Biochemist: The target is the probable hydrogen peroxide-inducible genes activator from Mycobacterium: MTDKSYQPTIAGLRAFVAVAEKHHFSGAATSLGVSQSTLSQALSALESGLGVQLVERSTRRVFLTTEGRQLLPRAQAVIEAVTAFTAAAAAPPIRCRAACGWV

The starting binder is a nanobody: QVQLQESGGGLVQPGGSLRLSCTASESLDDLNLMGWYRQISGKERELVARIDLWLQKADYSDSVKGRFTITRDNTKNTVYLQMNSLKRGDTAVYYCNAIWYDDDDEEHIWGQGTQVTVSS

Structure prediction before any mutation:
Amino acid sequence: MTDKSYQPTIAGLRAFVAVAEKHHFSGAATSLGVSQSTLSQALSALESGLGVQLVERSTRRVFLTTEGRQLLPRAQAVIEAVTAFTAAAAAPPIRCRAACGWV
Amino acid sequence: QVQLQESGGGLVQPGGSLRLSCTASESLDDLNLMGWYRQISGKERELVARIDLWLQKADYSDSVKGRFTITRDNTKNTVYLQMNSLKRGDTAVYYCNAIWYDDDDEEHIWGQGTQVTVSS
Repeated sequence: MTDKSYQPTIAGLRAFVAVAEKHHFSGAATSLGVSQSTLSQALSALESGLGVQLVERSTRRVFLTTEGRQLLPRAQAVIEAVTAFTAAAAAPPIRCRAACGWV
Repeated sequence: QVQLQESGGGLVQPGGSLRLSCTASESLDDLNLMGWYRQISGKERELVARIDLWLQKADYSDSVKGRFTITRDNTKNTVYLQMNSLKRGDTAVYYCNAIWYDDDDEEHIWGQGTQVTVSS
């Protein structure tokens, strides 16, 4: 396979990880600063693109599916890498001896 | 509905070890968190250790960190608390606790408690 038909978004992966961390949709939406409908749409788009269900929803409960449990560590690794990328961009340059002067 | 059966308490000398068990009447996959609280005589129940069954991540109170370890066995629907280097201050009734979420509501299930006594 030389091409991929789907690339997950950061928003979809964040939605999945947030639901897993909070164990419910409302807490996940609050933690991300979005509405529950936005969260649900992002998660549903991820699931549709992957062709698997990650989270099973009943009237009152949320469960991780088998696929959700297996994929969660990989989704967490992606989000951690994104966080590290952003943190590195905010840090001062490591090798700024010539430009920063001597202090 | 979900019931918790605790075992493993007893009398032990300071420096000794005990292992508590808590078996759930349903699969651990149907629960969100499990753990242990304790009630020292004259005090309120306090968290000892908890494992997030989705994240497989354990949290401990500062007073037991490094001495106690919480683990799980999905094949037996059981969570264990290994208690090492026990101190007289660890004497308490230990309660297994399980949590599941009903929409936004946090539902708690409690065991009957098991006495742990650290005394010479």

Where do they meet?

Structural biologist: At a patch of target helices and loops, where His23 lies near Ala20, Val62, Phe63 and Leu64, along with the basic Arg60, Arg61 and Arg69. All three nanobody CDR loops take part. Numbering is sequential along each chain, with no antibody scheme. Every structure and outcome here is computed, and none has been tested experimentally.

Biochemist: Each mutant is compared with the working design, the nanobody that leads so far. What does p.Trp54Thr do?

Structural biologist: Predicted affinity decreases. Trp54 in CDR2 lies against target Ala20, His23, Val62, Phe63 and Leu64. Threonine is probably too small to cover that largely nonpolar surface, and the model finds no reliable binding position.

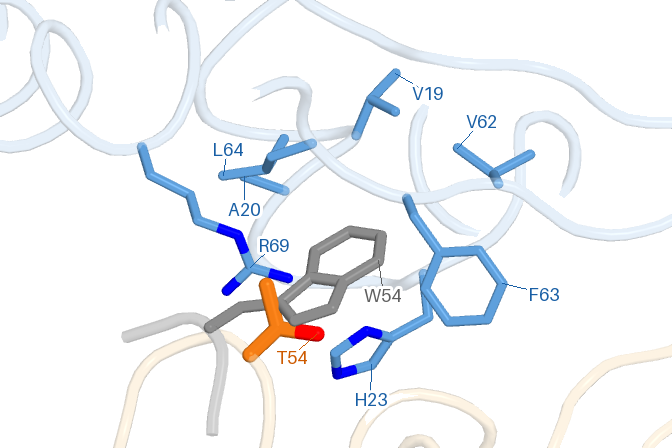
The p.Trp54Thr swap near target Ala20, His23 and Val62 to Leu64, with the old side chain gray, the new one orange and target residues blue. Only one of the repeated predictions is pictured each time, with dashes for its possible hydrogen bonds; the text counts only contacts that most of the models share.

Biochemist: And p.Asp52Gly, also in CDR2?

Structural biologist: It is predicted to be harmful. Asp52 hydrogen-bonds to target His23, which glycine has no side chain to do, and the docking becomes uncertain.

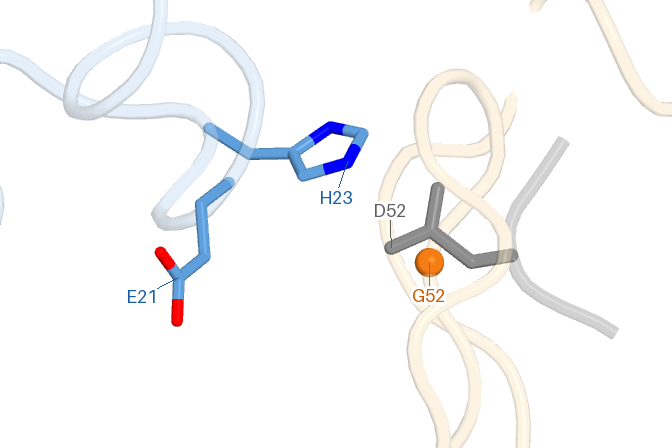
The p.Asp52Gly swap beside target Glu21 and His23.

Biochemist: What about p.Leu53Asp + p.Trp54Leu?

Structural biologist: Computed binding goes down, with no dependable placement. Leu53 has no steady target contact, so I suspect the loss of Trp54's broad ring, but the swaps aren't separated.

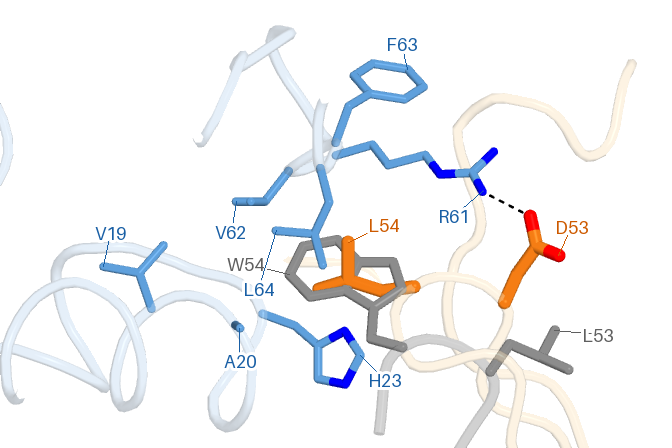
The p.Leu53Asp + p.Trp54Leu swaps near target Ala20, His23, Val62 and Phe63.

Biochemist: In CDR1, how does p.Asn32Thr fare?

Structural biologist: It is less likely to bind, by the model. Asn32 touches and hydrogen-bonds to target His23. Threonine is polar too, but its branched shape may fit poorly, and no convincing complex emerges.

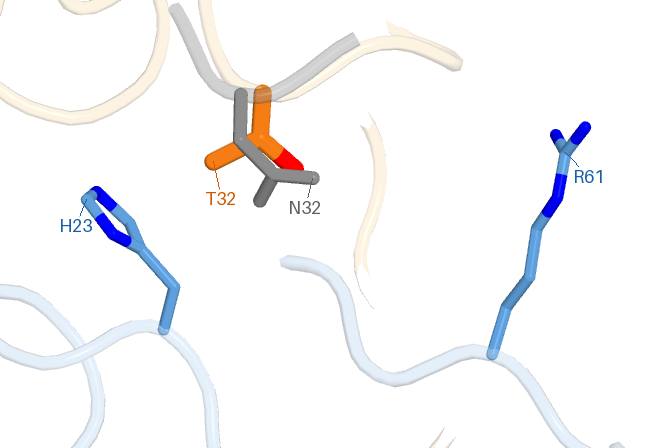
The p.Asn32Thr swap with target His23 and Arg61.

Biochemist: And p.Leu53Ile + p.Asp104Val?

Structural biologist: The pair is expected to reduce affinity, and the model cannot settle the complex. Valine can't reproduce the hydrogen bond from CDR3's Asp104 to target Ser26, though isoleucine may contribute by altering CDR2.

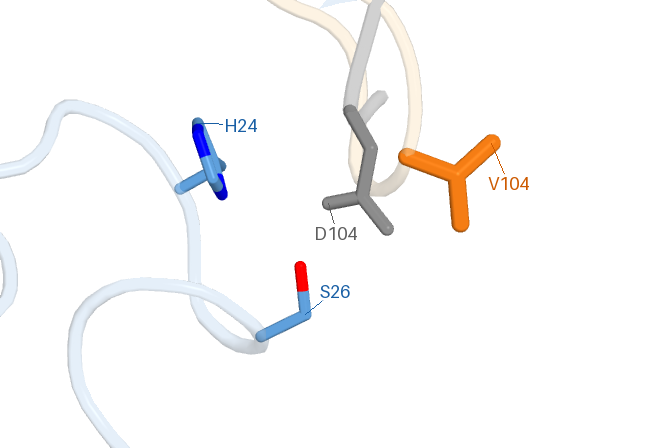
The p.Asp104Val swap near target His24 and Ser26.

Biochemist: What happens with p.Asp102Glu in CDR3?

Structural biologist: Predicted affinity increases, making this the working design. Glutamate keeps aspartate's salt bridge to target Arg60 but rests against Arg61 instead, plausibly thanks to its extra length. Nanobody Glu26 gains a salt bridge to that Arg61, while Asp30 and Leu33 meet target Phe63 and His23, respectively. Nanobody Asn32 loses its hydrogen bond.

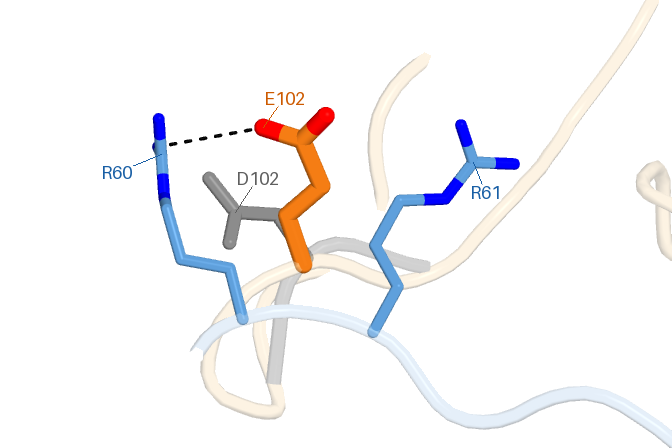
The p.Asp102Glu swap with target Arg60 and Arg61.

Biochemist: And p.Asn32Ser on that background?

Structural biologist: Computed binding goes up sharply, and the swap is kept. Serine restores the hydrogen bond to target His23, perhaps because a small, unbranched side chain fits easily. Nanobody Leu33 slips off that histidine, but Glu102 adds a salt bridge to target Arg61, and Asp29 and Asp104 add backbone-involving hydrogen bonds to target Arg69 and Phe25, respectively.

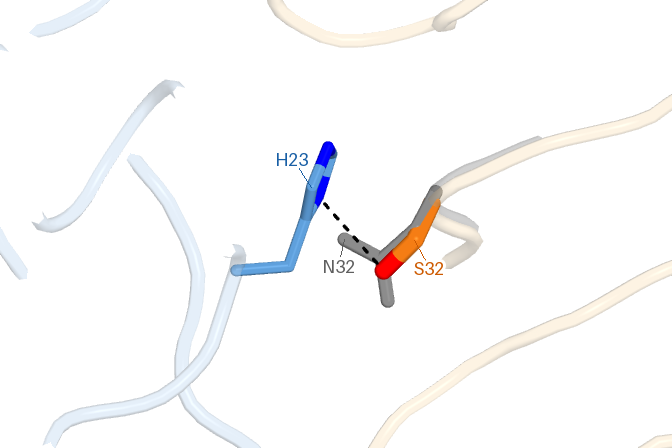
The p.Asn32Ser swap beside target His23.

Biochemist: What does p.Glu26Arg do in CDR1?

Structural biologist: It is predicted to be harmful. The salt bridge with target Arg61 gives way to neighboring positive charges, which presumably repel. Nanobody Glu102 loses its bridge to that arginine too.

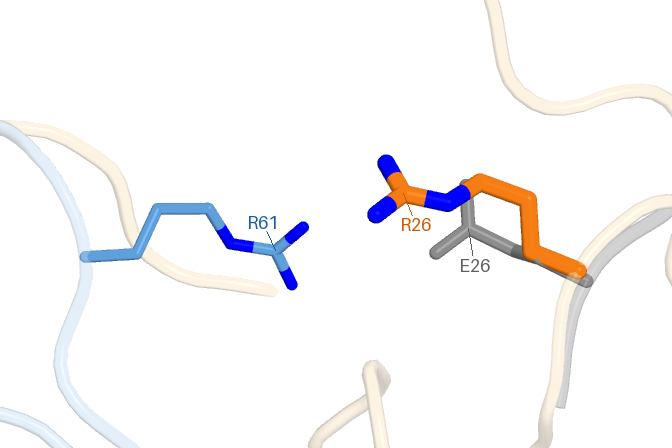
The p.Glu26Arg swap near target Arg61.

Biochemist: How about p.Asp29Asn + p.Tyr101Trp?

Structural biologist: Predicted affinity is about unchanged, so the working design stays. In CDR1, Asn29 still touches target Arg69 but loses aspartate's salt bridge and hydrogen bond. In CDR3, Trp101 keeps tyrosine's packing against target His23 and His24 and adds a hydrogen bond to His24, while nanobody Asp104 loses its bonds to target Phe25 and Ser26. Gains and losses may cancel.

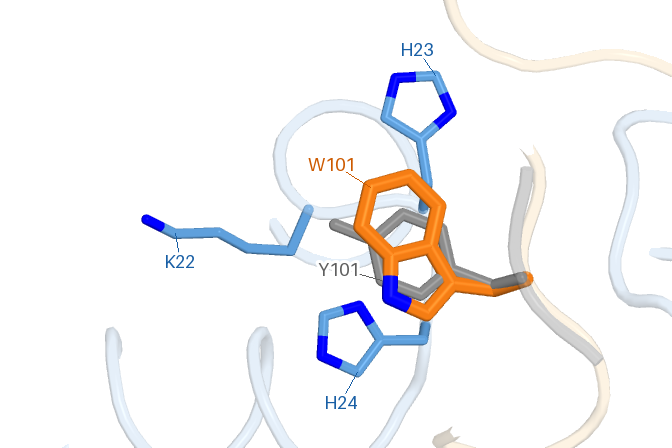
The p.Tyr101Trp swap with target Lys22, His23 and His24.

Biochemist: And p.Ser32Asn + p.Leu33Lys?

Structural biologist: That mutant is less likely to bind, by the model. Asparagine keeps serine's contacts with target His23, which lysine, like leucine, only grazes. Further off, nanobody Glu26 and Glu102 lose their salt bridges to target Arg61. Either the bulkier asparagine or the added positive charge could be responsible.

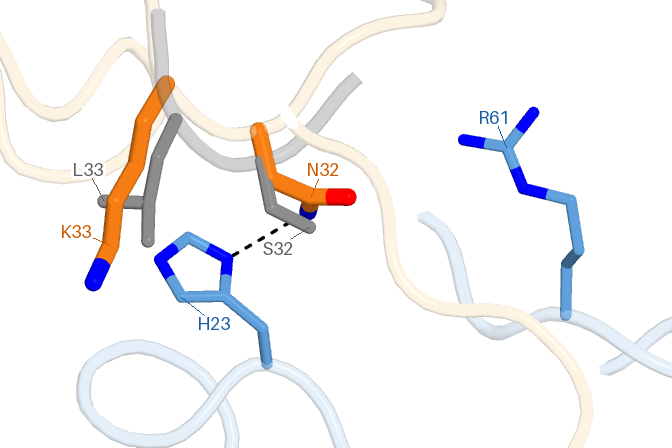
The p.Ser32Asn + p.Leu33Lys swaps near target His23 and Arg61.

Biochemist: What about p.Asp105Val + p.Glu107Lys in CDR3?

Structural biologist: Together they are expected to enhance affinity, and both join the working design. Neither position steadily touches the target, before or after, so contacts don't explain it. Thinning out a run of acidic residues might help the loop settle.

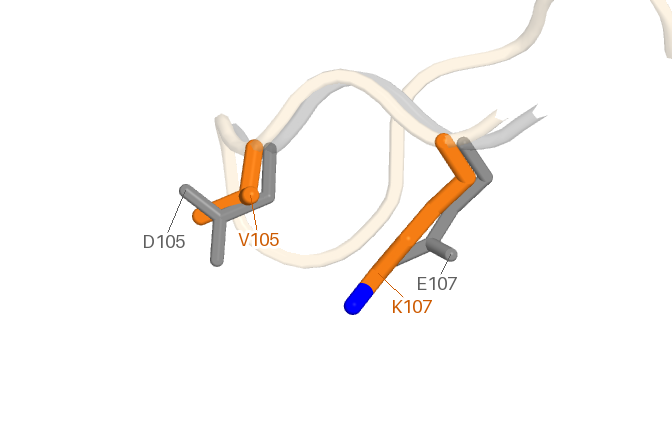
The p.Asp105Val + p.Glu107Lys swaps, with no target residue near enough to draw.

Biochemist: How does p.Leu33Pro + p.Leu55Phe fare?

Structural biologist: Computed binding goes down steeply, leaving no trustworthy docking. Nanobody Leu33 only brushes target His23, but proline could distort CDR1. Leu55 in CDR2 nestles against target Ala20 and Glu21, where phenylalanine may be too bulky. Either could be the cause.

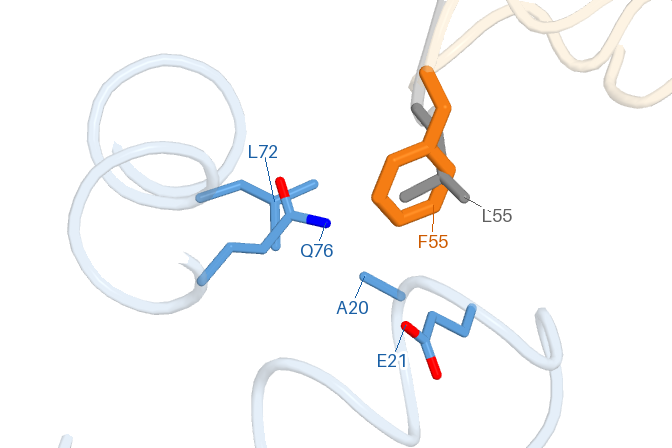
The p.Leu55Phe swap near target Ala20, Glu21, Leu72 and Gln76.

Biochemist: And p.Asp52Lys?

Structural biologist: It is far less likely to bind, by the model, which can't place it reliably. A long, positive side chain replaces the carboxylate that hydrogen-bonds to target His23. Taken with the glycine result, that suggests a need for a short hydrogen-bond acceptor.

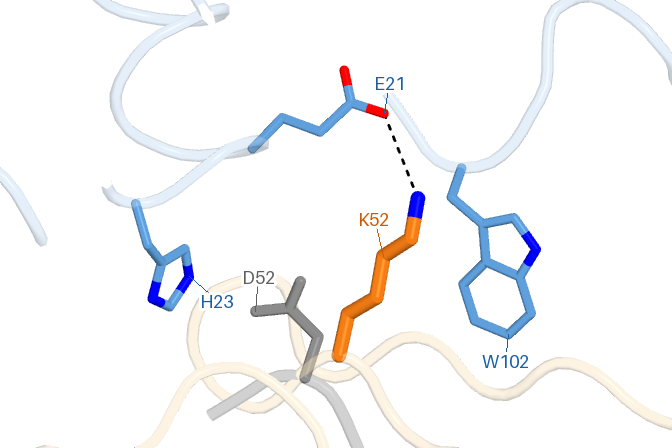
The p.Asp52Lys swap near target Glu21 and His23.

Biochemist: What does p.Asp29Val + p.Leu53Arg do?

Structural biologist: Predicted affinity decreases greatly. Val29 gives up aspartate's hold on target Arg69 and just skims Phe63. Where Leu53 grazed target Arg69, arginine hydrogen-bonds to target His23 and the Val62 backbone. However, nanobody Trp54 and Leu55 lose contact with target Val19 and Ala20, respectively, so the new bonds may cost CDR2 its seating. Neither swap is isolated.

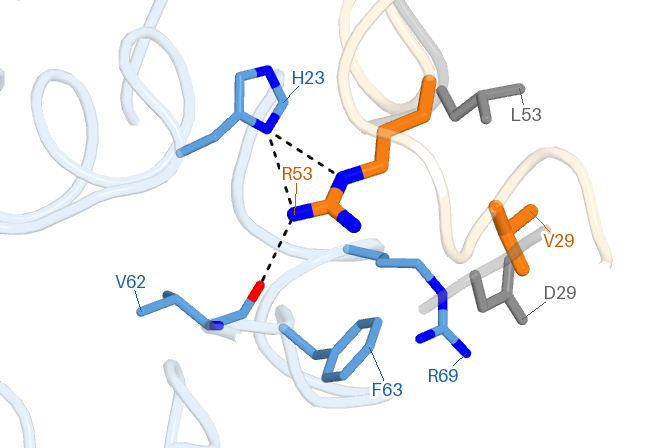
The p.Asp29Val + p.Leu53Arg swaps with target His23, Val62, Phe63 and Arg69.

Biochemist: And p.Ser32Ala + p.Trp54Thr?

Structural biologist: This is expected to reduce affinity. Alanine still touches target His23 but lacks serine's hydroxyl for the hydrogen bond. Of tryptophan's wide footprint, threonine retains only target Leu64. Both losses plausibly matter.

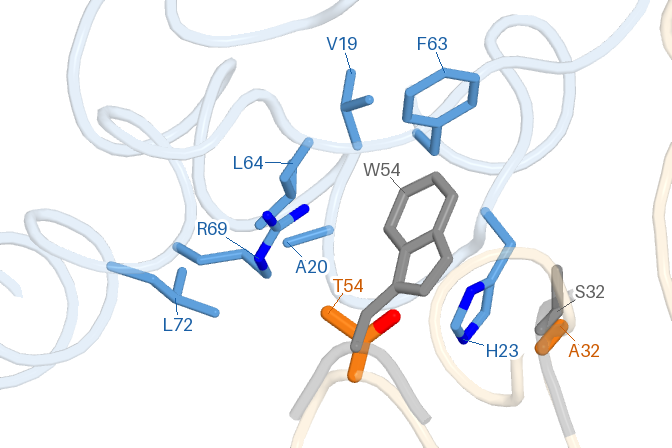
The p.Ser32Ala + p.Trp54Thr swaps near target Val19, Ala20, His23, Phe63 and Leu64.

Biochemist: How about p.Leu53Asp + p.Trp54Ser?

Structural biologist: The pair is predicted to be very harmful, with no clear binding position. Leu53 makes only glancing contact with target Arg69, whereas Trp54 covers a surface that serine presumably can't. The aspartate's share is unknown.

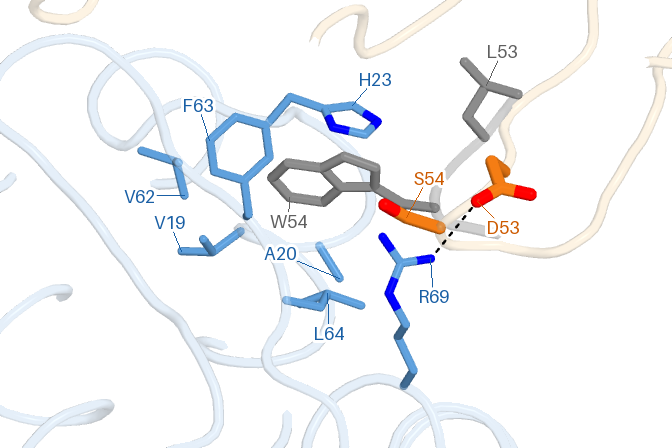
The p.Leu53Asp + p.Trp54Ser swaps near target Ala20, His23, Phe63 and Arg69.

Biochemist: What happens with p.Leu31Pro in CDR1?

Structural biologist: Computed binding goes down. Either side chain only brushes target Arg61, but proline constrains the backbone and seems to rearrange the loop. Nanobody Asp29 moves its backbone hydrogen bond from target Arg69 to Arg61, and nanobody Glu26 loses its salt bridge.

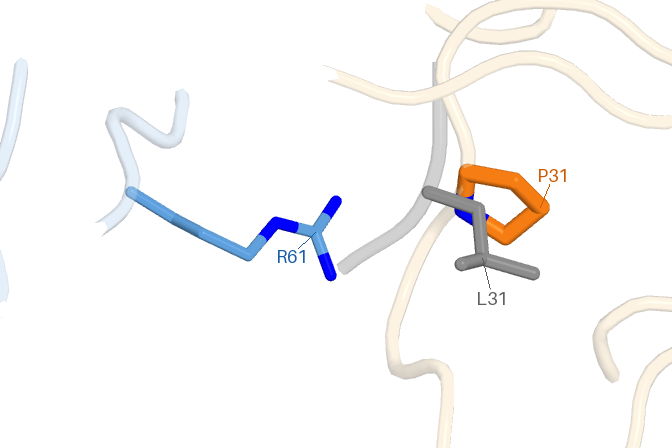
The p.Leu31Pro swap beside target Arg61.

Biochemist: Which design comes out best overall?

Structural biologist: The one carrying p.Asn32Ser + p.Asp102Glu + p.Asp105Val + p.Glu107Lys. Its interface is confidently modelled, and it is predicted to bind far better than the start: QVQLQESGGGLVQPGGSLRLSCTASESLDDLSLMGWYRQISGKERELVARIDLWLQKADYSDSVKGRFTITRDNTKNTVYLQMNSLKRGDTAVYYCNAIWYEDDVEKHIWGQGTQVTVSS

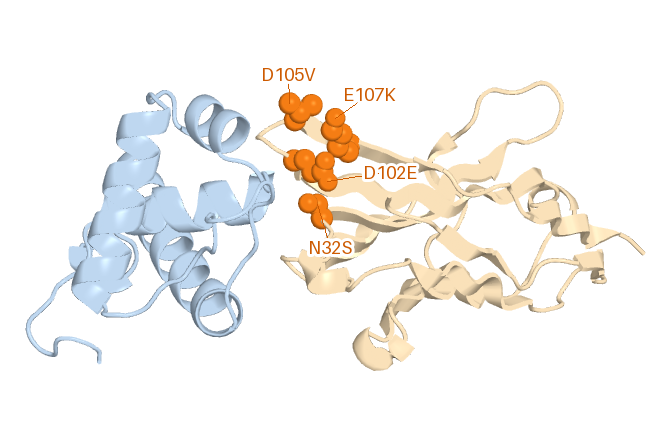
The whole final complex, with the target pale blue, the binder pale orange and side chains that differ from the start as orange spheres.

Biochemist: So what does this target want from a binder?

Structural biologist: The predictions favor a large aromatic, Trp54, across target Val19, Ala20, His23 and Val62 to Leu64, with Leu55 alongside. They favor short hydrogen-bonding partners for target His23, namely Ser32 and Asp52, and an aromatic at nanobody position 101 against the target's histidines.

The target's arginines suit acidic partners: Glu26 for Arg61, and Glu102 for both Arg60 and Arg61. Nanobody Asp103 and Asp29 pair with target Arg60 and Arg69, respectively, though Asp29's charge may be dispensable. Nanobody Asp104 hydrogen-bonds around target Ser26. Away from the interface, Val105 and Lys107 are favored as a pair.

The predictions argue against shrinking Trp54, putting glycine or lysine at 52, threonine at 32 or proline at 31, and setting a positive charge at 26 opposite target Arg61.